Fitting a nanobody to a DUF3553 protein

How does a binder hold a surface where charged and amide side chains, content in water, lie beside greasy ones? That was the problem posed by this site, made mostly of strands and loops, on a DUF3553 domain-containing protein from Alphaproteobacteria. Every structure and binding effect described here was inferred by computation, and none was observed in an experiment.

The target sequence was: MAPDLMFSDSEIVTPGAWIRLPDQPDWGKGQVQSVVGPRVTVNFENRGKQVLNTHAIVLDVVQEARPPRG

The starting nanobody was: EVQLVESGGGLVQPGGSLRLSCAASGRTSGIAIMAWFRQAPGQEREFVAGIILFESRPLYADSVRGRFTNSRDNSKNTLYLQMNSLRAEDTAVYYCAADYGYSESAYGNPSQYRYWGQGTLVTVSS

Computed backbone of the complex, before any changes:
Amino acid sequence: MAPDLMFSDSEIVTPGAWIRLPDQPDWGKGQVQSVVGPRVTVNFENRGKQVLNTHAIVLDVVQEARPPRG
Amino acid sequence: EVQLVESGGGLVQPGGSLRLSCAASGRTSGIAIMAWFRQAPGQEREFVAGIILFESRPLYADSVRGRFTNSRDNSKNTLYLQMNSLRAEDTAVYYCAADYGYSESAYGNPSQYRYWGQGTLVTVSS
Repeated sequence: MAPDLMFSDSEIVTPGAWIRLPDQPDWGKGQVQSVVGPRVTVNFENRGKQVLNTHAIVLDVVQEARPPRG
Repeated sequence: EVQLVESGGGLVQPGGSLRLSCAASGRTSGIAIMAWFRQAPGQEREFVAGIILFESRPLYADSVRGRFTNSRDNSKNTLYLQMNSLRAEDTAVYYCAADYGYSESAYGNPSQYRYWGQGTLVTVSS
């Protein structure tokens, strides 16, 4: 549990992870597509691909990225 | 909890100019995009211009490119739209819109914006 949940740091967002924006619950969860500093691209169930500035928004990691299995 | 207030609309002759303002207040940190839409009577809202705030990257509809220019003041809470060489088809209510995320493929769709102003009327008529 704790090692797999790295949200204790505000910057633990990696491609493949699933997130939710608590202030935008109608967007549903989204899968992170890319991370470049505070710019995070996420494909949300109910909003499609969105680019976010994470410096000033609150997000929750609801599922960590899974490594690919070859 | 973002409030947007437009101003600067009015009556102008073809070929004239107007400058619209959109003042943002409330929880404005984290806004990713601010945009201008317009709606003529009997028409859908259409994208006019916008700016990706994190990159300071302007966006323009083809119908206004070269005639309209986005700008911001240094406070970053006010978006301006300088409208030059106005034409009768530019007559519309102009709305300011904002959102905490933006879509590279769909930023022209009004459904991509949670926050909207009340609109300011621009009439271009001889």

Residues are numbered sequentially along each chain, not by an antibody scheme. Each round mutated the working design, meaning the best so far, and was judged against it.

Round one made Tyr100Phe in the binder's CDR3 loop, where the tyrosine rested against the target's Gln24. The variant was predicted to bind better and became the working design. The phenylalanine only brushed target Gln24, Trp27, Val51, Leu52 and Ile57. Elsewhere, binder Phe54 gained contact with target Val51, and binder Tyr102 lost a backbone hydrogen bond to target Gln50. These largely nonpolar surroundings may have suited a ring with no hydroxyl to pull out of water.

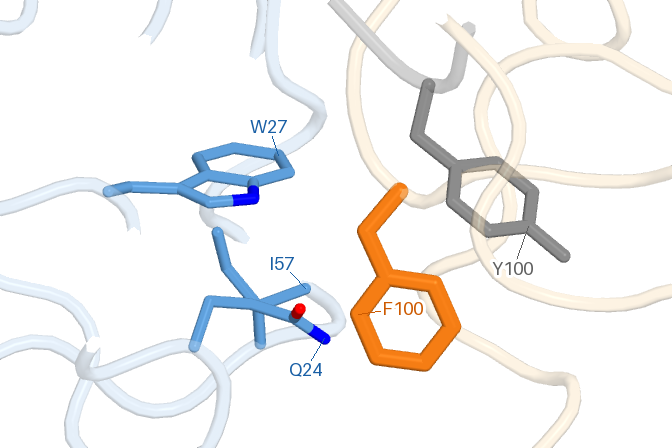
Tyr100Phe is shown with the old side chain in gray, the new one in orange, and target Gln24, Trp27 and Ile57 in blue. In every panel, a dashed line is a polar contact in that particular model; only those that persist from model to model count as bonds in the text.

Round two tried Gln112Glu in CDR3. The glutamine had a hydrogen bond to target Gln50 and a backbone hydrogen bond to target Arg47. The mutation was predicted to diminish binding and was dropped. The variant could not be placed reliably on the target, so the cause was unclear, but a nearby arginine was evidently no guarantee that an acid would help.

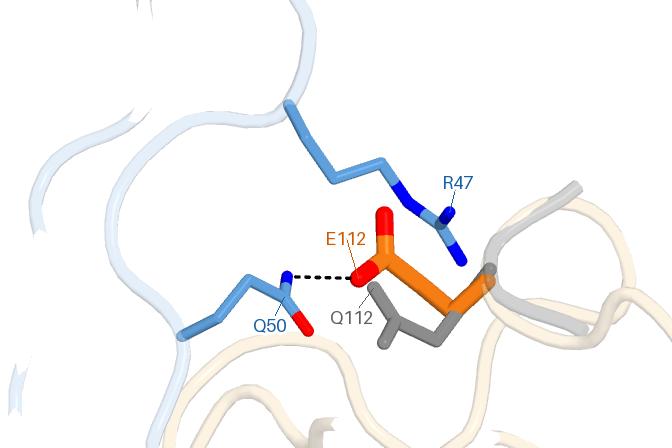
Gln112Glu is shown beside target Arg47 and Gln50.

Round three turned to CDR2 with Phe54Tyr, altering a ring that lay against target Arg39, Val51 and Asn53. This was expected to be a weaker binder, and phenylalanine stayed. No dependable structure emerged, leaving the cost of burying a hydroxyl as only a guess.

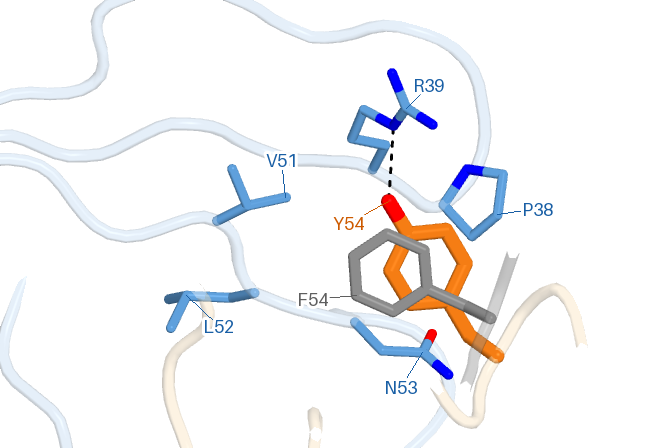
Phe54Tyr is shown with target Pro38, Arg39, Val51, Leu52 and Asn53.

Round four paired Gly101Ala with Tyr113Pro, both in CDR3. The glycine grazed target Trp27, Gln50, Val51 and Leu52, and the tyrosine just reached target Arg47. The pair was predicted to bind worse and was set aside, its geometry unresolved. Proline restricts the backbone and might have distorted the loop, but this round could not separate the two mutations.

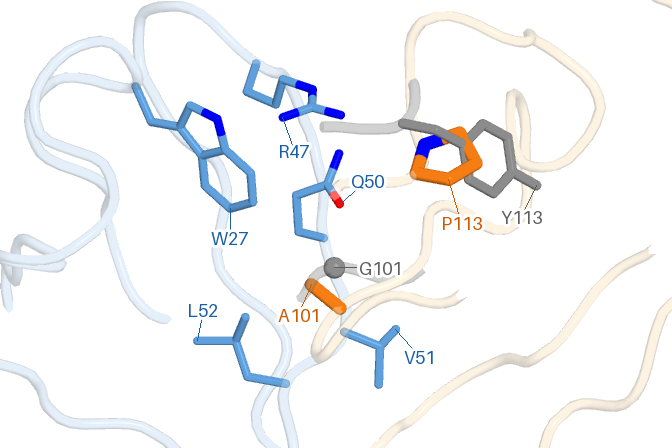
Gly101Ala and Tyr113Pro are shown with target Trp27, Arg47, Gln50, Val51 and Leu52.

In round five, Phe54Val replaced the CDR2 ring that met target Arg39, Val51 and Asn53. Predicted binding was essentially unchanged, and the working design kept its phenylalanine. Valine sat against target Pro38, Arg39 and Asn53, suggesting that a smaller nonpolar group could cover this patch about as well as a ring.

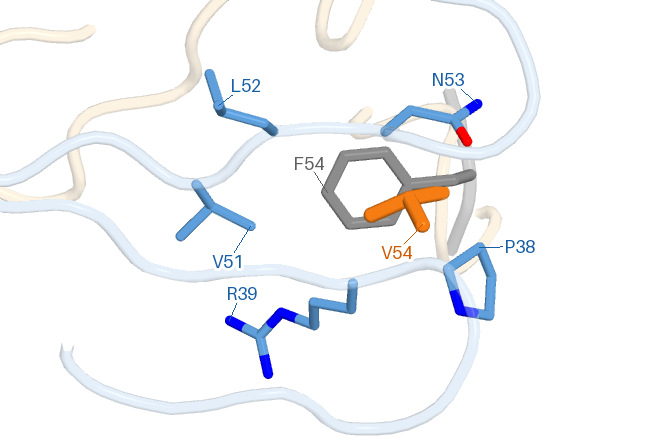
Phe54Val is shown with target Pro38, Arg39, Val51, Leu52 and Asn53.

Round six combined Gly101Gln and Tyr102Leu in CDR3. The glycine lay loosely by target Trp27, Gln50, Val51 and Leu52, while the tyrosine leaned on target Val51 and was hydrogen-bonded to it, backbone to backbone. The result was expected to be a far weaker binder and was discarded. Its contacts could not be established. Glutamine may have been too large, or the lost ring may have mattered, or both.

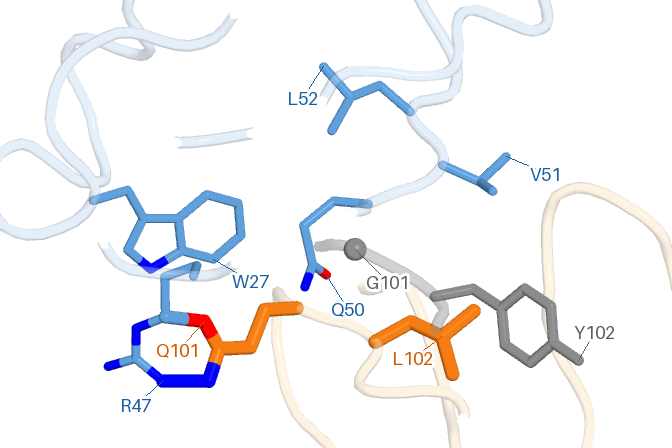
Gly101Gln and Tyr102Leu are shown with target Trp27, Arg47, Gln50, Val51 and Leu52.

Round seven made Gly101Ala alone, at the same glycine skirting target Trp27, Gln50, Val51 and Leu52. It was predicted to boost binding and was carried forward. The alanine settled against target Leu52, although binder Gln112 lost its backbone hydrogen bond to target Arg47. The methyl group probably filled a small gap and may have steadied the loop. In hindsight, this pointed to Tyr113Pro as the liability in round four.

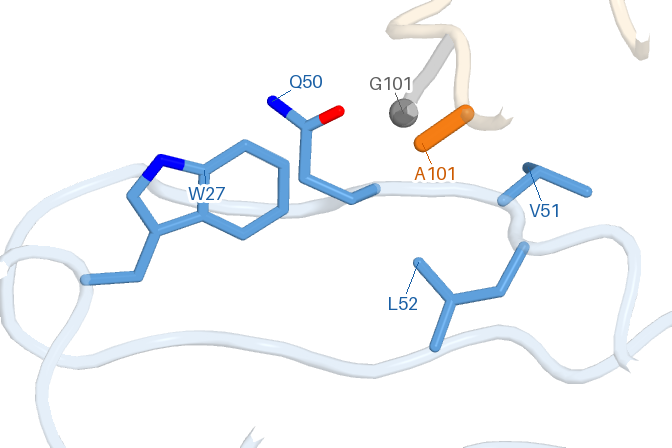
Gly101Ala is shown with target Trp27, Gln50, Val51 and Leu52.

Round eight brought Gly30Met in CDR1 together with Phe54Leu in CDR2. The glycine had a backbone hydrogen bond to target Asn53, and the phenylalanine now covered target Pro38, Arg39 and Asn53. Predicted to bind far worse, the variant was not kept. Leucine preserved the ring's partners, whereas methionine lost the hydrogen bond and only skimmed target Asn53 and Ala56. New packing of binder Glu55 against target Arg39, and binder Phe100 against target Trp27, did not compensate. Suspicion fell on losing the glycine, though that mutation was not isolated.

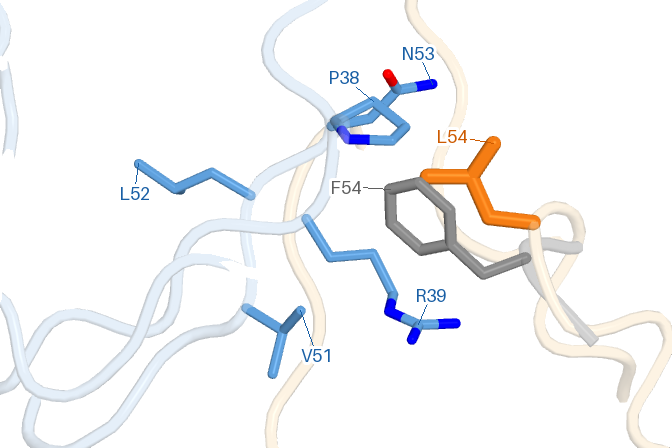
Phe54Leu is shown with target Pro38, Arg39, Val51, Leu52 and Asn53.

Round nine reversed a CDR3 charge with Arg114Glu. In the working design, the arginine made only glancing contact with target Asp23 and Gln24. The mutation was predicted to diminish binding sharply, so arginine remained. There was no trustworthy model of the complex, and such light contacts did not explain the loss. Repulsion was plausible, given the target's Asp23 and also its Asp26, which had formed a salt bridge with this arginine in the starting design.

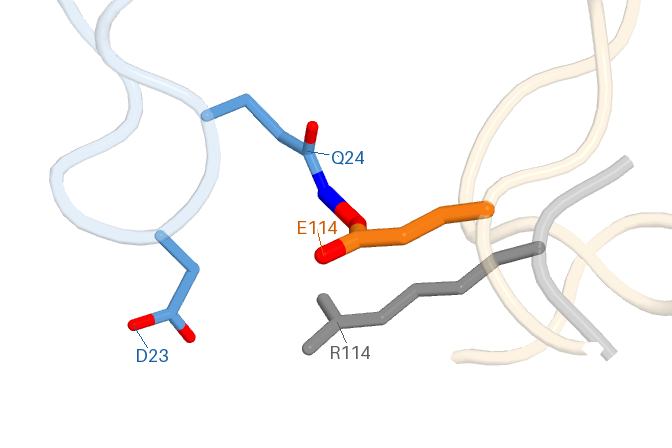
Arg114Glu is shown beside target Asp23 and Gln24.

Round ten joined Ile31Gln in CDR1 with Glu55Asp in CDR2. The isoleucine scarcely reached target Asn53, and the glutamate formed a salt bridge with target Arg39. This variant was expected to be a far stronger binder, and both mutations entered the working design. Gln31 made a backbone hydrogen bond to target Asn53, while Asp55 had no lasting contact with the target. Binder Phe100 also gained packing against target Leu21, Trp27 and Leu52. Closer seating of that ring may have outweighed the lost salt bridge, but neither mutation could be credited alone.

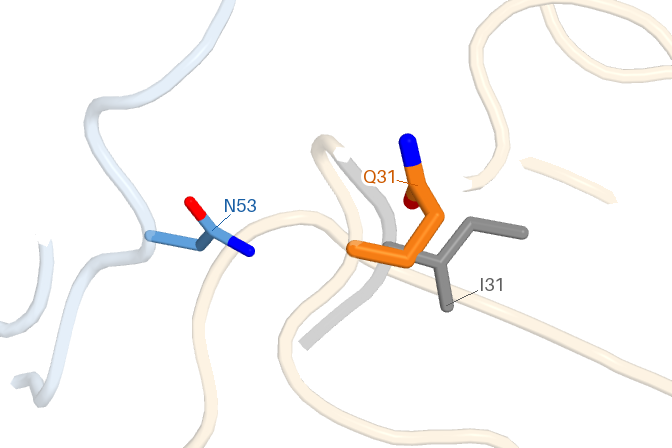
Ile31Gln is shown beside target Asn53.

Round eleven tried Phe100Leu. By now this CDR3 ring nestled among target Leu21, Gln24, Trp27, Leu52 and Ile57, with its backbone hydrogen-bonded to that of target Asn53. The leucine variant was predicted to bind far worse and was dropped. It retained Gln24, Trp27 and Ile57 but lost both target leucines and the hydrogen bond, while binder Ala101 shifted from target Leu52 to Trp27 and Gln50. Being hydrophobic was apparently insufficient without the ring's size and flat shape.

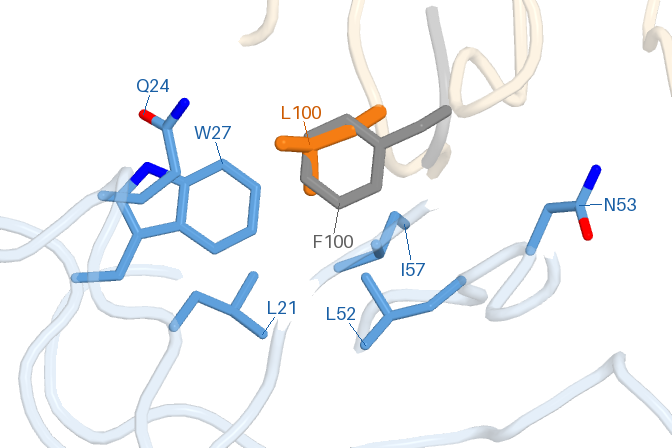
Phe100Leu is shown with target Leu21, Gln24, Trp27, Leu52, Asn53 and Ile57.

In round twelve, Phe100Glu replaced the same ring in its mostly nonpolar cluster. A much weaker binder was expected, and the working design stood. Glutamate kept the backbone bond to target Asn53 but lay against only target Ala56 and Ile57. Binder Gly30 gained a backbone hydrogen bond to target Asn53, and binder Phe54 lost target Leu52. A carboxylate is costly to remove from water and probably could not replace the ring's packing.

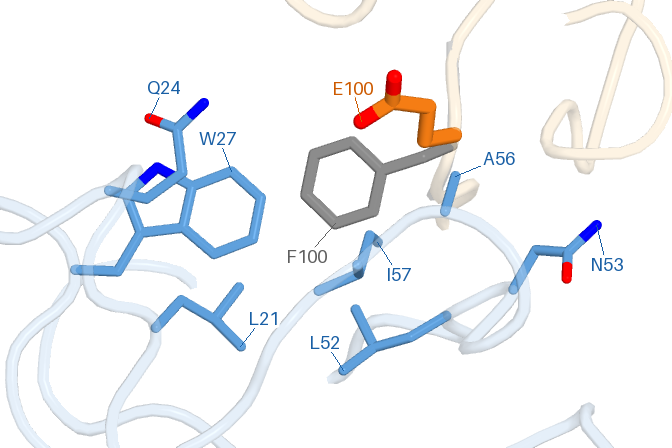
Phe100Glu is shown with target Leu21, Gln24, Trp27, Leu52, Asn53, Ala56 and Ile57.

Round thirteen made Tyr102Gly, at the CDR3 residue that rested on target Val51 and paired with its backbone. This was predicted to diminish binding greatly, and tyrosine was retained. The binding geometry was left uncertain. Glycine can still form backbone hydrogen bonds, so the likely costs were lost packing and a floppier loop.

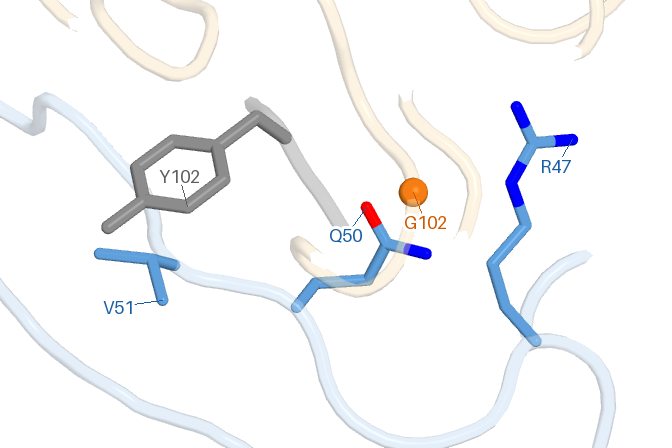
Tyr102Gly, laid onto the earlier design's pose, is shown with target Arg47, Gln50 and Val51.

Round fourteen combined Gly30Tyr in CDR1 with Phe100Ile in CDR3. The glycine lightly touched target Asn53, His55 and Ala56, while the ring occupied its cluster around target Trp27 and Leu52. The pair was predicted to bind far worse and was rejected. Tyrosine met target Ala56, but isoleucine held only target Ile57. Binder Gln31 lost its bond to target Asn53, and binder Ala101 traded target Leu52 for Trp27. Removing the ring could account for this, though the tyrosine may have contributed.

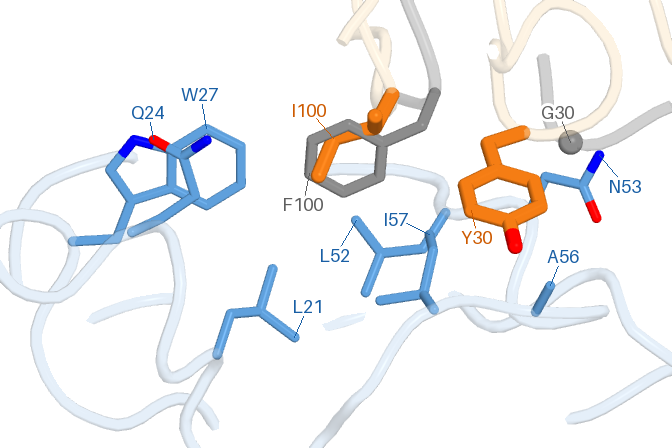
Phe100Ile and Gly30Tyr are shown with target Leu21, Gln24, Trp27, Leu52, Asn53, Ala56 and Ile57.

Round fifteen made Phe54Val and Phe100Gly. The CDR2 ring lay against target Arg39, Leu52 and Asn53, and the CDR3 ring against target Leu21, Gln24, Trp27, Leu52 and Ile57. The variant was expected to be a far weaker binder and went no further. No reliable arrangement was found for it. Since valine at 54 had been tolerated in an earlier design, glycine at 100 was the likelier cause.

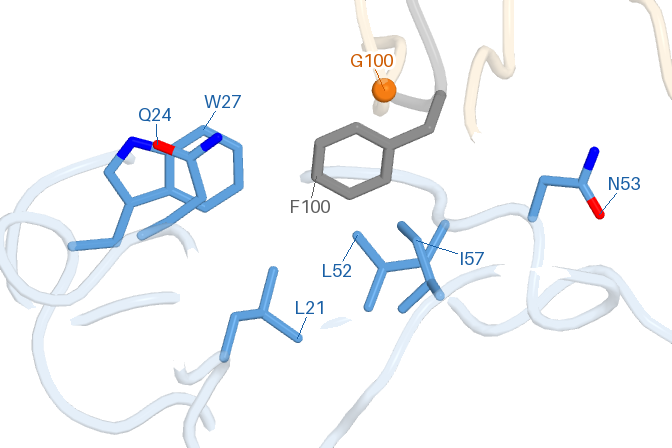
Phe100Gly is shown with target Leu21, Gln24, Trp27, Leu52, Asn53 and Ile57.

Round sixteen exchanged two CDR3 aromatics through Phe100Tyr and Tyr102Phe, the former in the cluster around target Trp27 and the latter on target Val51. The exchange was predicted to diminish binding and was not adopted. Phe102 preserved both the packing and the backbone bond with Val51. Tyr100 kept target Leu21, Leu52, Ile57 and the Asn53 bond, but it hydrogen-bonded to Gln24 instead of packing there and lost Trp27. Binder Ala101 also lost target Leu52. As round one had suggested, a hydroxyl at 100 probably fitted poorly, although a cost at 102 could not be excluded.

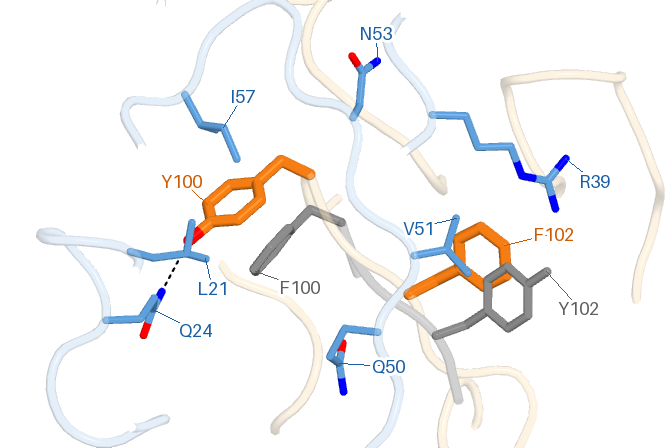
Phe100Tyr and Tyr102Phe are shown with target Leu21, Gln24, Arg39, Gln50, Val51, Asn53 and Ile57.

The best design overall was therefore that of round ten, carrying Ile31Gln, Glu55Asp, Tyr100Phe and Gly101Ala. It was predicted to bind far better than the starting nanobody, and its interface was modelled with confidence.

Its sequence was: EVQLVESGGGLVQPGGSLRLSCAASGRTSGQAIMAWFRQAPGQEREFVAGIILFDSRPLYADSVRGRFTNSRDNSKNTLYLQMNSLRAEDTAVYYCAADFAYSESAYGNPSQYRYWGQGTLVTVSS

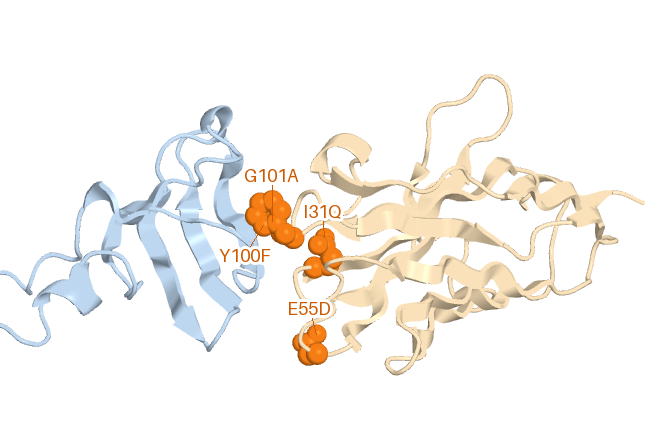
The final complex is shown with the target in pale blue, the binder in pale orange, and side chains that differ from the start as orange spheres.

What, then, did this target want? Above all, the predictions favored a short stretch of the binder's CDR3: phenylalanine at 100 to fit among target Leu21, Gln24, Trp27, Leu52 and Ile57, a small alanine at 101 against target Leu52, and tyrosine at 102 over target Val51. That stretch also paired with the target's backbone at Val51 and Asn53. Around it, binder Ser29 and Gln31 made backbone hydrogen bonds to target Asn53, binder Ser111 made one to target Arg47, and the neutral binder Gln112 bonded to target Gln50. Binder position 54 accepted phenylalanine or valine, and Gln31 with Asp55 was favored as a pair, even at the price of a salt bridge.

The predictions argued against aliphatic, acidic or hydroxyl-bearing replacements at binder position 100, glycine at 102, tyrosine at 54, and glutamate at 112 or 114. Bulky residues at 30 and proline at 113 also looked unfavorable, though less certainly, because they were only tried alongside other mutations.